Student: The target is a winged helix DNA-binding protein, or possibly one domain of it, and the binder is an antibody Fv.
Target sequence: MGQRDETTGFQRDILCVLCGLEDPKGMEIQSELEEYYGSDVLHARVYQNLDSLVERGLVEKGERDSRTNYYRITDAGREAIEDVVAWKRTYTEDLEADPV
Starting design: VH: EVQLVESGGGLVQPGGSLRLSCAASGFSISIDVMNWVRQAPGKGLEWVGEIYLSNDEVTTHYAESVKGRFTISRDDSKNSLYLQMNSLKTEDTAVYYCARAKRVSLLGPGKTGGMNPWGQGTTVTVSS VL: DIVMTQTPLSLSVTPGQPASISCKSSQSLLDSDGDTWLNWVLQKPGQSPQRLIYEASIRSSGVPDRFSGSGSGTDFTLKISRVEAEDVGVYYCMQNLNPPTFGQGTKLEIK

The predicted pose of the binder on its target:
């Protein structure tokens, strides 16, 4: 499925975070991204992009309680981020050679 | 396919030592909370201890029943978890499981969604 | 340590009938973020434990929807809407708010 070109860098960062965490809330995803970027991330930006990923079948949304949801990467989402990582590795393998 | 495989169990005399290993495959243990849990014959589950990274430092916690006698360690290059058991007592006789707990956040004190998966267990018998 | 108390300790259930297991904690499992740190674990005969439910009500992947968890604070319930033969085993509640502790277990058998 040739949809990796349709995801934004921000959406790929969300998928990456979801690979490593157990069903986080949107606020927990937001906090991970803010730590990585070193700057604030708008709440609305996180939730709009999570909803987009849910609509595309890359992320699943479930209920924790009446006010909050959890988010879970799907098999399709895992494939999408794995493909992106593999593609980026094609160009970055020389970084591992560690020139002095 | 995520798997955990324990090994190193056996028969040992009271006062002896034993080292258990847990090999992980299908995931990296580097960001997870890794646990040891034991089950004495015919009894329920008892948590033994945990290990994870907090603020780039290794953090461990132990049940009071094993504190000072057991040490949990890990080797990320081998994707493996270890339990060093010293000064063993007959009440340490149990099946020992390792278990992964994925974190809900890498920030803060190791909050997780509980233990999943569990390994198959390795049996430790402490007997004269 | 947080003490976890399960009732009943043993159940015998006719296949197709519902089952309910209660778990009570010695202190609230609700954290300052509003999350509840209660898990349900099943150990089938001769097998290692497997997680069924975490955060009181979230089903693990692959767990049938006939299993449901509810409750908050100190009182929690696991329900099986229609018991099947494969559900036989010992059910433990576990808290992971503090260092983890388990209930005594509830043995489920088929009549």
């Amino acid at each position: 499925m040739g949809q990796r070109d349709e995801t934004t860098g921000f959406q790929r960062d969300i998928l990456c975070v979801l690979c490593g965490l157990e069903d986080p809330k949107g606020m927990e995803i937001q906090s991970e991204l803010e730590e990585y970027y070193g700057s604030d991330v708008l709440h609305a930006r996180v939730y709009q992009n999570l909803d987009s990923l849910v609509e595309r079948g890359l992320v699943e949304k479930g209920e924790r309680d009446s006010r909050t949801n959890y988010y879970r990467i799907t098999d399709a989402g895992r494939e999408a981020i794995e493909d992106v990582v593999a593609w980026k590795r094609t160009y970055t393998e020389d970084l591992e050679a560690d020139p002095v | 396919e995520v798997q955990l495989v324990e090994s190193g169990g056996g028969l040992v005399q009271p006062g002896g030592s034993l080292r258990l290993s847990c090999a992980a495959s299908g995931f990296s243990i580097s960001i997870d909370v890794m646990n040891w849990v034991r089950q004495a014959p015919g009894k329920g589950l008892e948590w033994v201890g945990e290990i994870y990274l907090s603020n780039d430092e290794v953090t461990t916690h132990y049940a009071e029943s094993v504190k000072g006698r057991f040490t949990i360690s890990r080797d990320d290059s081998k994707n493996s978890l270890y339990l060093q058991m010293n000064s063993l007592k007959t009440e340490d006789t149990a099946v020992y499981y390792c278990a992964r707990a994925k974190r809900v956040s890498l920030l803060g004190p190791g909050k997780t969604g509980g233990m999943n998966p569990w390994g198959q267990g390795t049996t430790v018998t402490v007997s004269s | 340590d947080i003490v976890m108390t399960q009732t009943p300790l043993s159940l015998s259930v006719t296949p197709g009938q519902p089952a309910s297991i209660s778990c009570k904690s010695s202190q609230s499992l609700l954290d300052s973020d509003g999350d509840t740190w209660l898990n349900w674990v099943l150990q089938k005969p001769g097998q290692s434990p497997q997680r069924l439910i975490y955060e009181a009500s979230i089903r693990s992947s692959g767990v049938p929807d006939r299993f449901s968890g509810s409750g908050s604070g100190t009182d929690f319930t696991l329900k099986i809407s229609r018991v099947e033969a494969e559900d036989v085993g010992v059910y433990y509640c576990m808290q992971n708010l503090n260092p983890p502790t388990f209930g005594q277990g509830t043995k489920l058998e088929i009549k």
Where is the site?

Tutor: It centres on the target's loop from L21 to K25, with nearby helix residues such as E28 and E32 and strand residues R64, Y70 and R72. Heavy CDR3 meets the loop and helices, while the light chain meets the loop and strands. Numbering is sequential along each chain. All structures and outcomes here are computed predictions, not assay measurements.

Student: With the start as the reference, what about light Y to V at position 54, E to T at position 55 and I to L at position 58?

Tutor: That variant comes out far behind in the prediction. In the reference, light Y54 hydrogen-bonds to target D23 and R72, light E55 forms a salt bridge with target R64, and light I58 rests against target R64 and Y70. The variant cannot be placed reliably. Losing the polar contacts may matter, but no substitution is isolated.

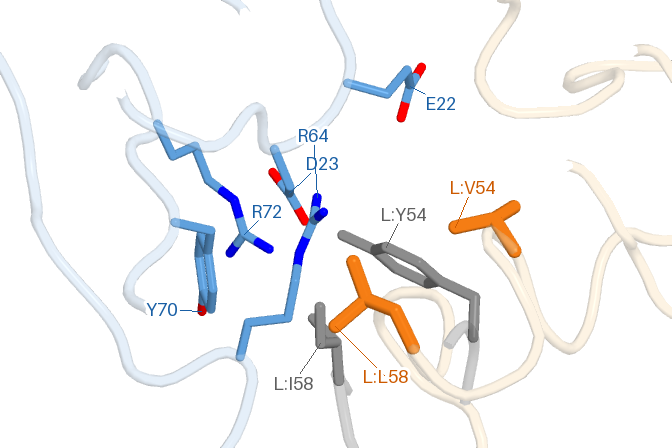
Light Y to V at position 54 and I to L at position 58, old side chains gray and new orange, with target D23, R64 and R72 in blue. These views use one predicted model apiece and draw its polar contacts as dashes; the text follows the consensus of the predictions, so the two can differ.

Student: And heavy K to R at position 102, V to I at position 104 and G to I at position 108?

Tutor: It comes out behind. Heavy R102 keeps lysine's hydrogen bond to the target's C19 backbone and adds one to L21. Heavy position 104 still only grazes the target, and 108 has no lasting contact either way. These contacts leave the setback unexplained.

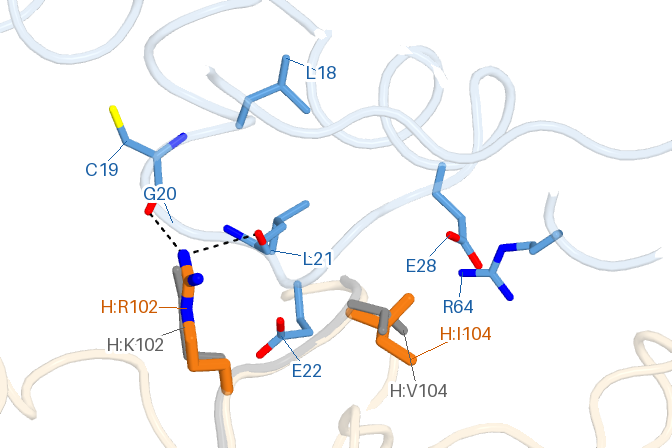
Heavy K to R at position 102 and V to I at position 104, near target C19, L21 and E28.

Student: What about heavy D to N at position 56 with V to H at position 104?

Tutor: The prediction puts it far behind. Beforehand, heavy D56 has no stable contact and heavy V104 just brushes the target's loop and E28. The variant's placement is too uncertain to reveal a cause.

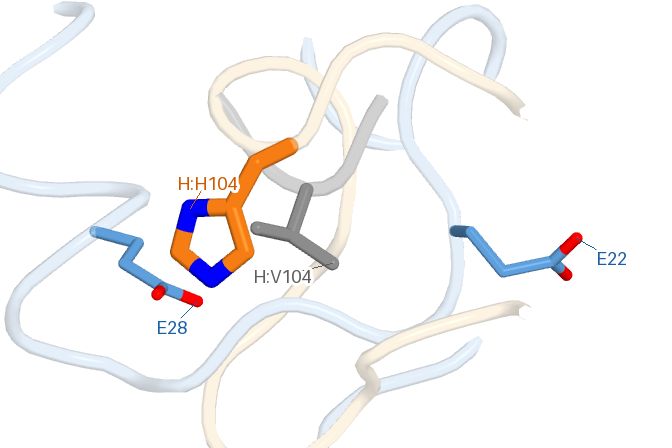
Heavy V to H at position 104, overlaid on the reference pose beside target E22 and E28.

Student: Suppose heavy V to H at position 104 comes with G to R at position 113?

Tutor: This pair comes out behind. Both positions previously make only glancing contact. Now heavy H104 hydrogen-bonds to target E28, while heavy R113 bonds to the target's E22 and D23 backbone and forms a salt bridge with E28. However, it approaches the target's positive R64, and light Y54 stops packing against target E22, which may offset the gains.

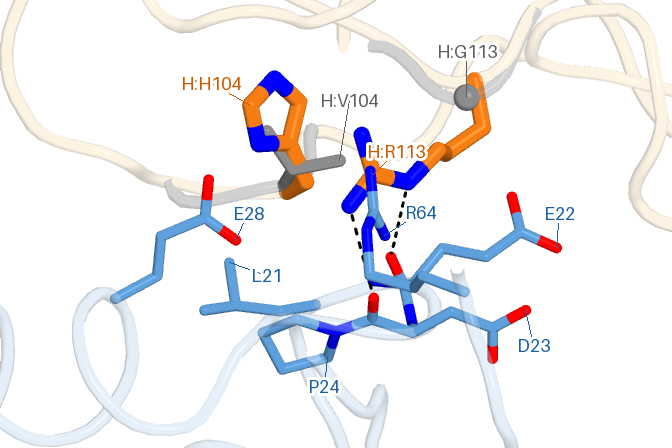
Heavy V to H at position 104 and G to R at position 113, with target E22, D23, E28 and R64.

Student: And heavy D to N at position 56 with G to R at position 113?

Tutor: It comes out ahead in the prediction and becomes the reference. Where glycine offers little, heavy R113 lies against target E22 and hydrogen-bonds to the D23 backbone, plausibly suiting this acidic loop despite R64 nearby. Light D33 gains a backbone hydrogen bond with target K25, while light Y54 loses its packing against target E22. Heavy position 56 still has no lasting contact, but the two contributions cannot be separated.

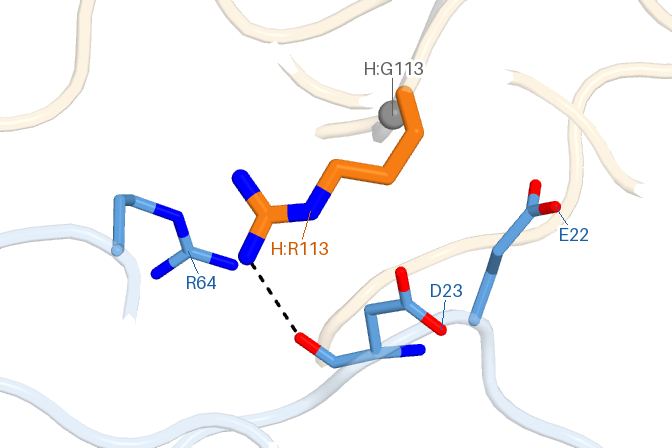
Heavy G to R at position 113, beside target E22, D23 and R64.

Student: From there, what of heavy K to R at position 102 and V to H at position 104?

Tutor: That falls far behind. Heavy R102 keeps the bond to target C19, heavy H104 adds a hydrogen bond to target E28, and heavy R113 gains a salt bridge there. Yet two hydrogen bonds disappear, light D33 to target K25 and light Y54 to target R72, so the light chain may pay for the heavy chain's gains.

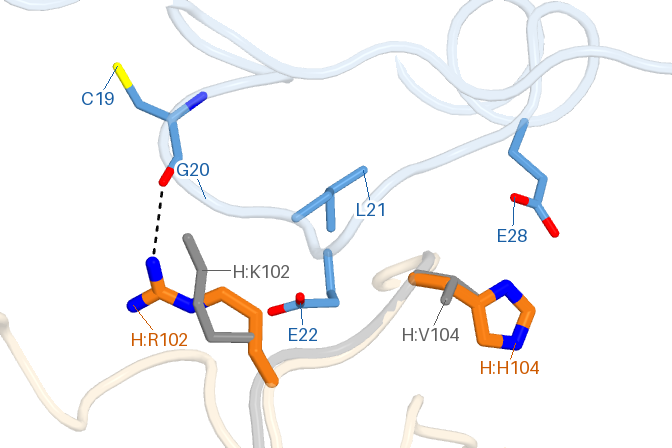
Heavy K to R at position 102 and V to H at position 104, with target C19, E22 and E28.

Student: How about heavy R to M at position 103 with light E to W at position 55?

Tutor: It comes out far behind, with no dependable placement. In the reference, heavy R103 bonds backbone to backbone with target E22, and light E55 pairs with target R64. Bulky, neutral tryptophan cannot keep that salt bridge, though either substitution could be responsible.

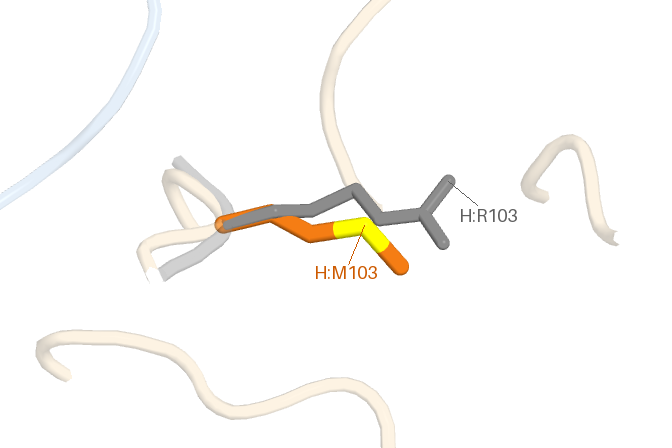
Heavy R to M at position 103, overlaid on the reference pose, with no target residue near enough to draw.

Student: Take heavy R to D at position 103, S to N at position 105 and L to I at position 107.

Tutor: Far behind is the prediction. In the reference, these residues respectively bond to the target's E22 backbone, bond to E32, and lie along S31, E32 and E35. The new contacts are uncertain. An added negative charge may suit this acidic surface poorly.

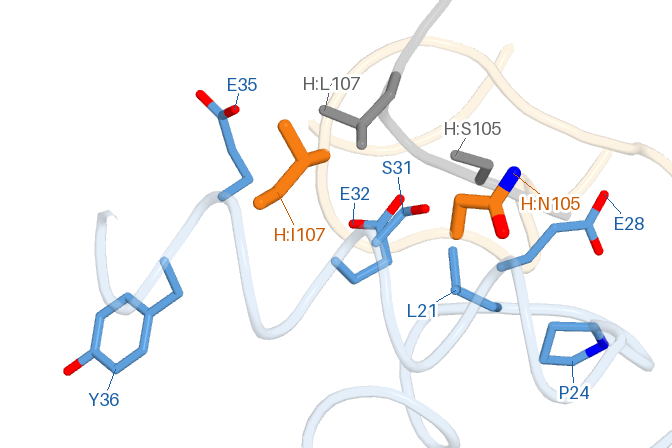
Heavy S to N at position 105 and L to I at position 107, overlaid on the reference pose near target S31, E32 and E35.

Student: What does heavy D to N at position 32 do alone?

Tutor: It comes out ahead and is carried forward. Heavy D32 skims target G20, whereas N32 has no persistent contact, and heavy R113 gains packing against target D23. Removing a negative charge near an acidic site may be what helps.

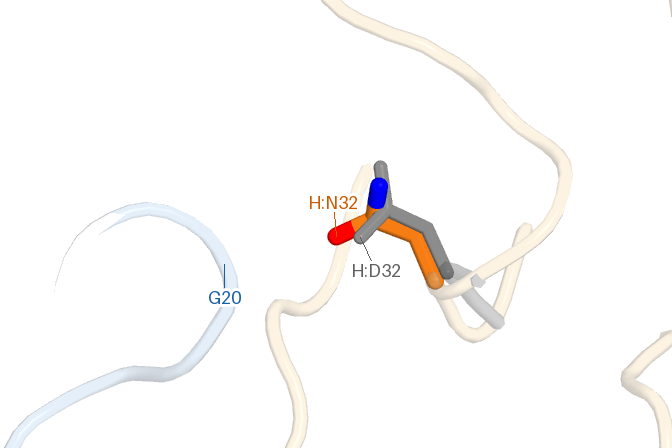
Heavy D to N at position 32, near target G20.

Student: On this reference, what about heavy K to R at position 102 and V to H at position 104?

Tutor: The pair lands far behind in the prediction. Heavy R102 adds a hydrogen bond to the target's L21 backbone and heavy H104 adds one to target E28, while heavy R113 loses its packing against target D23. That hardly explains so large a drop.

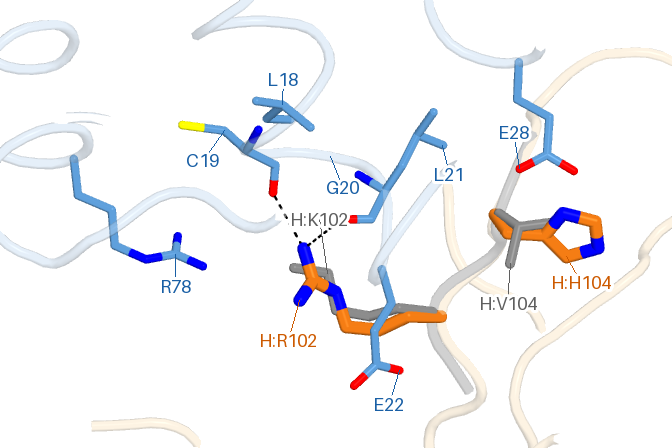
Heavy K to R at position 102 and V to H at position 104, with target L21, E28 and R78.

Student: And those two substitutions plus light W to Y at position 37?

Tutor: Together they come out ahead, and all three enter the reference. Heavy R102 and H104 add the same bonds to target L21 and E28, now with nothing lost elsewhere. Only light Y37 distinguishes this from the previous variant, yet neither it nor the tryptophan steadily touches the target. The smaller ring may act indirectly, perhaps by letting the binder's loops settle.

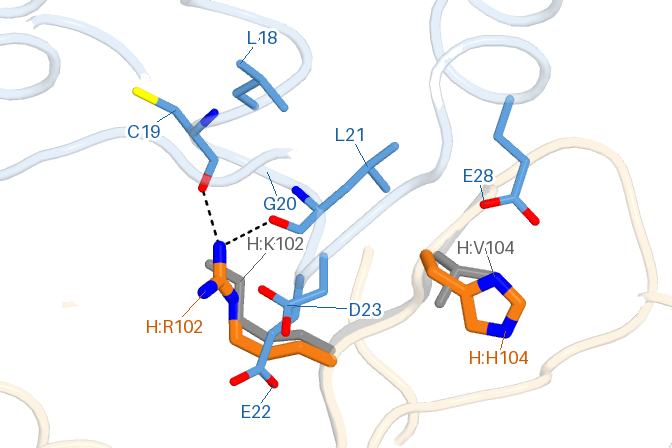
Heavy K to R at position 102 and V to H at position 104, beside target C19, L21 and E28.

Student: What about heavy I to A at position 31 and L to S at position 107, with light I to V at position 58?

Tutor: This variant comes out far behind. Heavy A31 loses target G20, heavy S107 trades packing along the helix for hydrogen bonds to target E32, and light V58 keeps target R64 but loses Y70. Heavy R113 and light D35 pick up that tyrosine, apparently without making up for the smaller side chains.

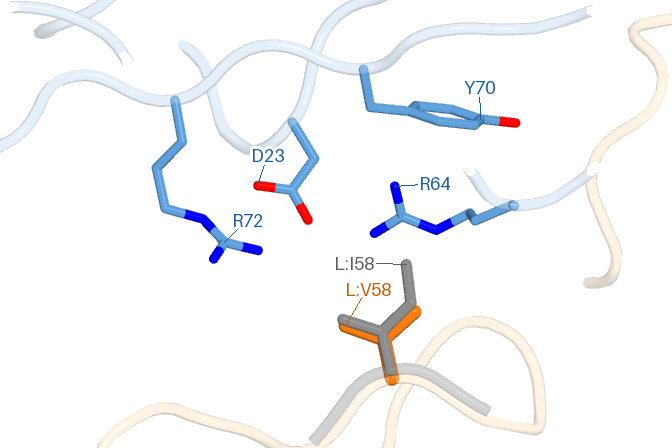
Light I to V at position 58, with target R64 and Y70.

Student: And heavy R to H at position 103, with light D to I at position 35 and I to V at position 58?

Tutor: It is predicted far behind and has no trustworthy pose. Isoleucine cannot make light D35's salt bridges with target K25 and R64. That is a plausible cost, but heavy R103's backbone bond and light I58's packing could also suffer.

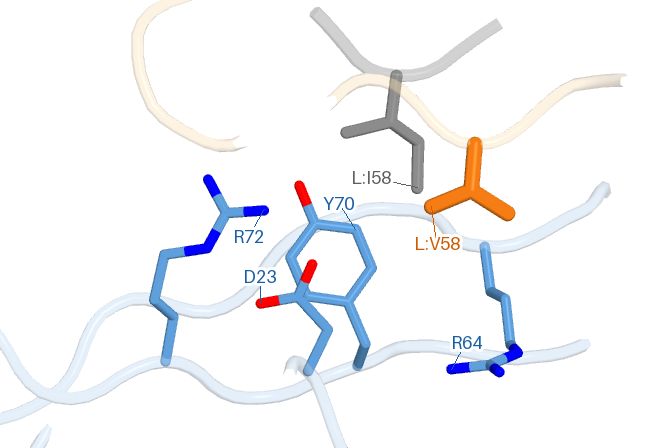
Light I to V at position 58, among target D23, R64, Y70 and R72.

Student: How does heavy L to H at position 106 fare?

Tutor: It comes out far behind. Histidine keeps the backbone bond and packing with target E32 but loses leucine's contact with target L21, and light I58 loses target Y70. A polar ring seems a poor replacement in a leucine-to-leucine contact.

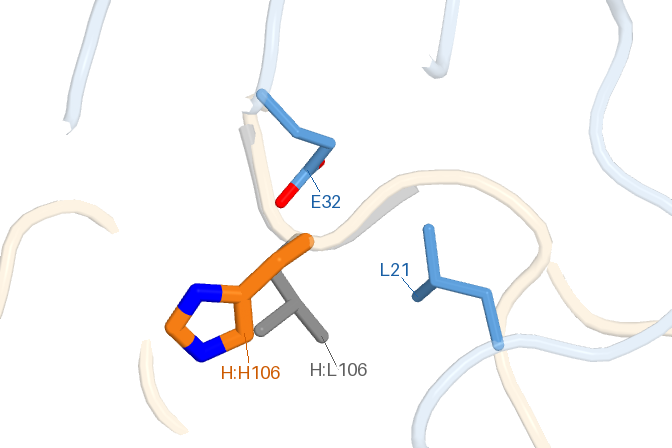
Heavy L to H at position 106, beside target L21 and E32.

Student: What about heavy S to R at position 105?

Tutor: The prediction places it behind. Serine's hydrogen bond to target E32 gives way to a salt bridge with target E28. Although heavy L107 gains a backbone bond to target E32, the small hydroxyl appears to fit better.

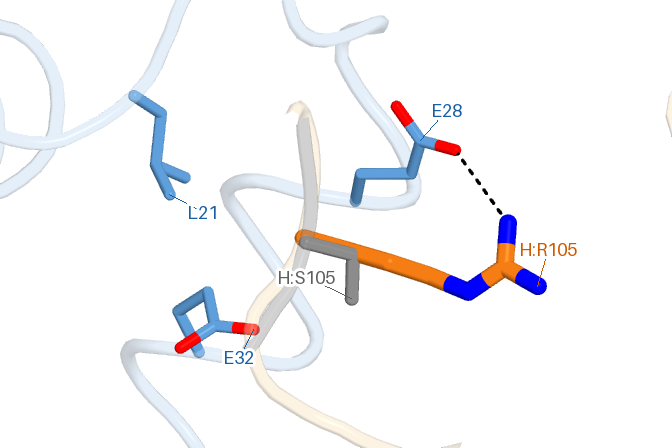
Heavy S to R at position 105, near target E28 and E32.

Student: And heavy H to R at position 104 with R to Y at position 113?

Tutor: They come out behind. Heavy R104 replaces histidine's hydrogen bond and packing at target E28 with a salt bridge, but sits near the target's positive K25. Heavy Y113 leans on target E22 and D23 without arginine's bonds to their backbone. Either could cost something.

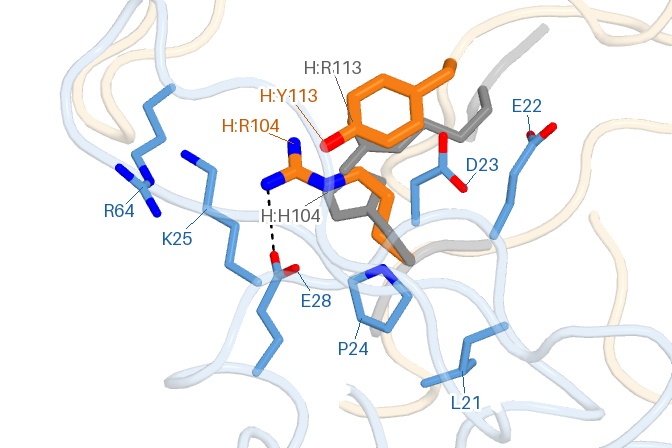
Heavy H to R at position 104 and R to Y at position 113, with target E22, D23, K25 and E28.

Student: Suppose heavy L to H at position 106 accompanies light Y to R at position 54?

Tutor: That comes out far behind, and its placement is unresolved. The histidine is already unfavorable alone. Light R54 removes the tyrosine that bonds to target D23 and R72 and might repel the latter, but its share is unknown.

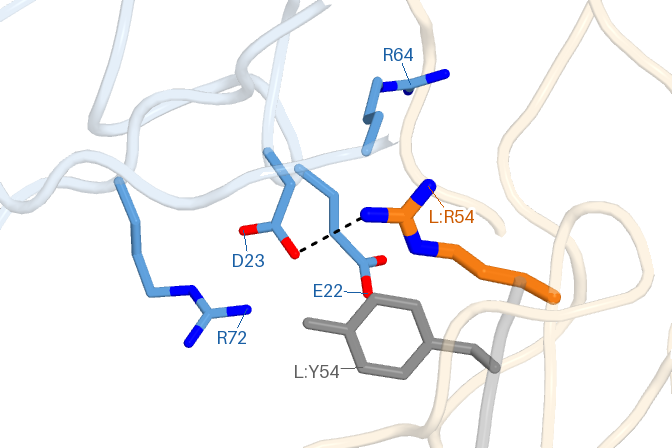
Light Y to R at position 54, near target D23, R64 and R72.

Student: What about light D to W at position 33?

Tutor: It comes out behind in the prediction. Both residues make the backbone hydrogen bond with target K25, so the contacts do not explain the difference.

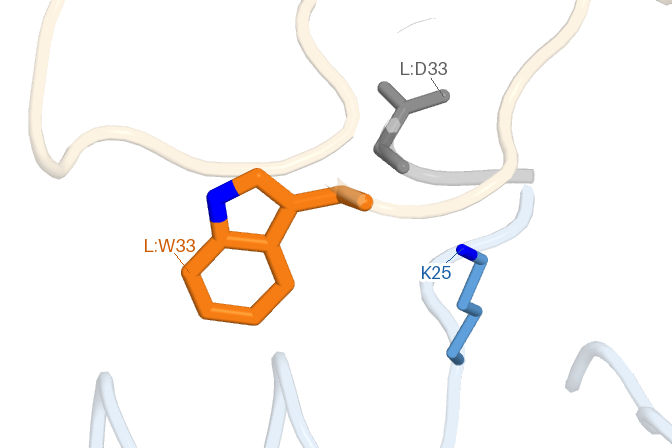
Light D to W at position 33, beside target K25.

Student: Which design is best overall?

Tutor: The current reference, which comes out far ahead of the start with a confidently predicted interface. It carries heavy N32, N56, R102, H104 and R113, plus light Y37.
Final design: VH: EVQLVESGGGLVQPGGSLRLSCAASGFSISINVMNWVRQAPGKGLEWVGEIYLSNNEVTTHYAESVKGRFTISRDDSKNSLYLQMNSLKTEDTAVYYCARARRHSLLGPGKTRGMNPWGQGTTVTVSS VL: DIVMTQTPLSLSVTPGQPASISCKSSQSLLDSDGDTYLNWVLQKPGQSPQRLIYEASIRSSGVPDRFSGSGSGTDFTLKISRVEAEDVGVYYCMQNLNPPTFGQGTKLEIK

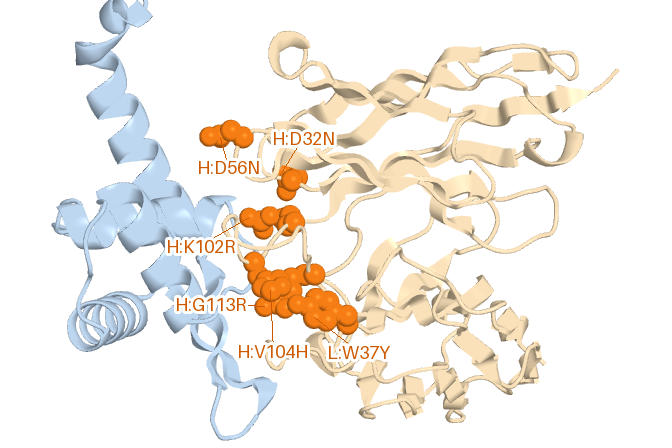
The whole final complex, target pale blue and binder pale orange, with side chains that differ from the start as orange spheres.

Student: What does this target want from a binder?

Tutor: The predictions favor hydrogen-bond donors in heavy CDR3: R102 and R113 for the target's backbone from C19 to D23, H104 for target E28, and small S105 for target E32, alongside heavy R103's backbone bond to target E22. The heavy R102 and H104 pair is favored only with light Y37, so context matters. Hydrophobic packing appears valuable, most clearly heavy L106 against target L21, and possibly heavy I31, heavy L107 and light I58.

On the light chain, the predictions favor keeping acidic D35 and E55 facing the target's K25 and R64 patch, and Y54 bonding to target D23 and R72, though that evidence comes from combined substitutions. They disfavor shrinking the hydrophobic side chains together, histidine at heavy 106, arginine at heavy 105 and tryptophan at light 33. An extra salt bridge to target E28 is not enough to improve predicted binding.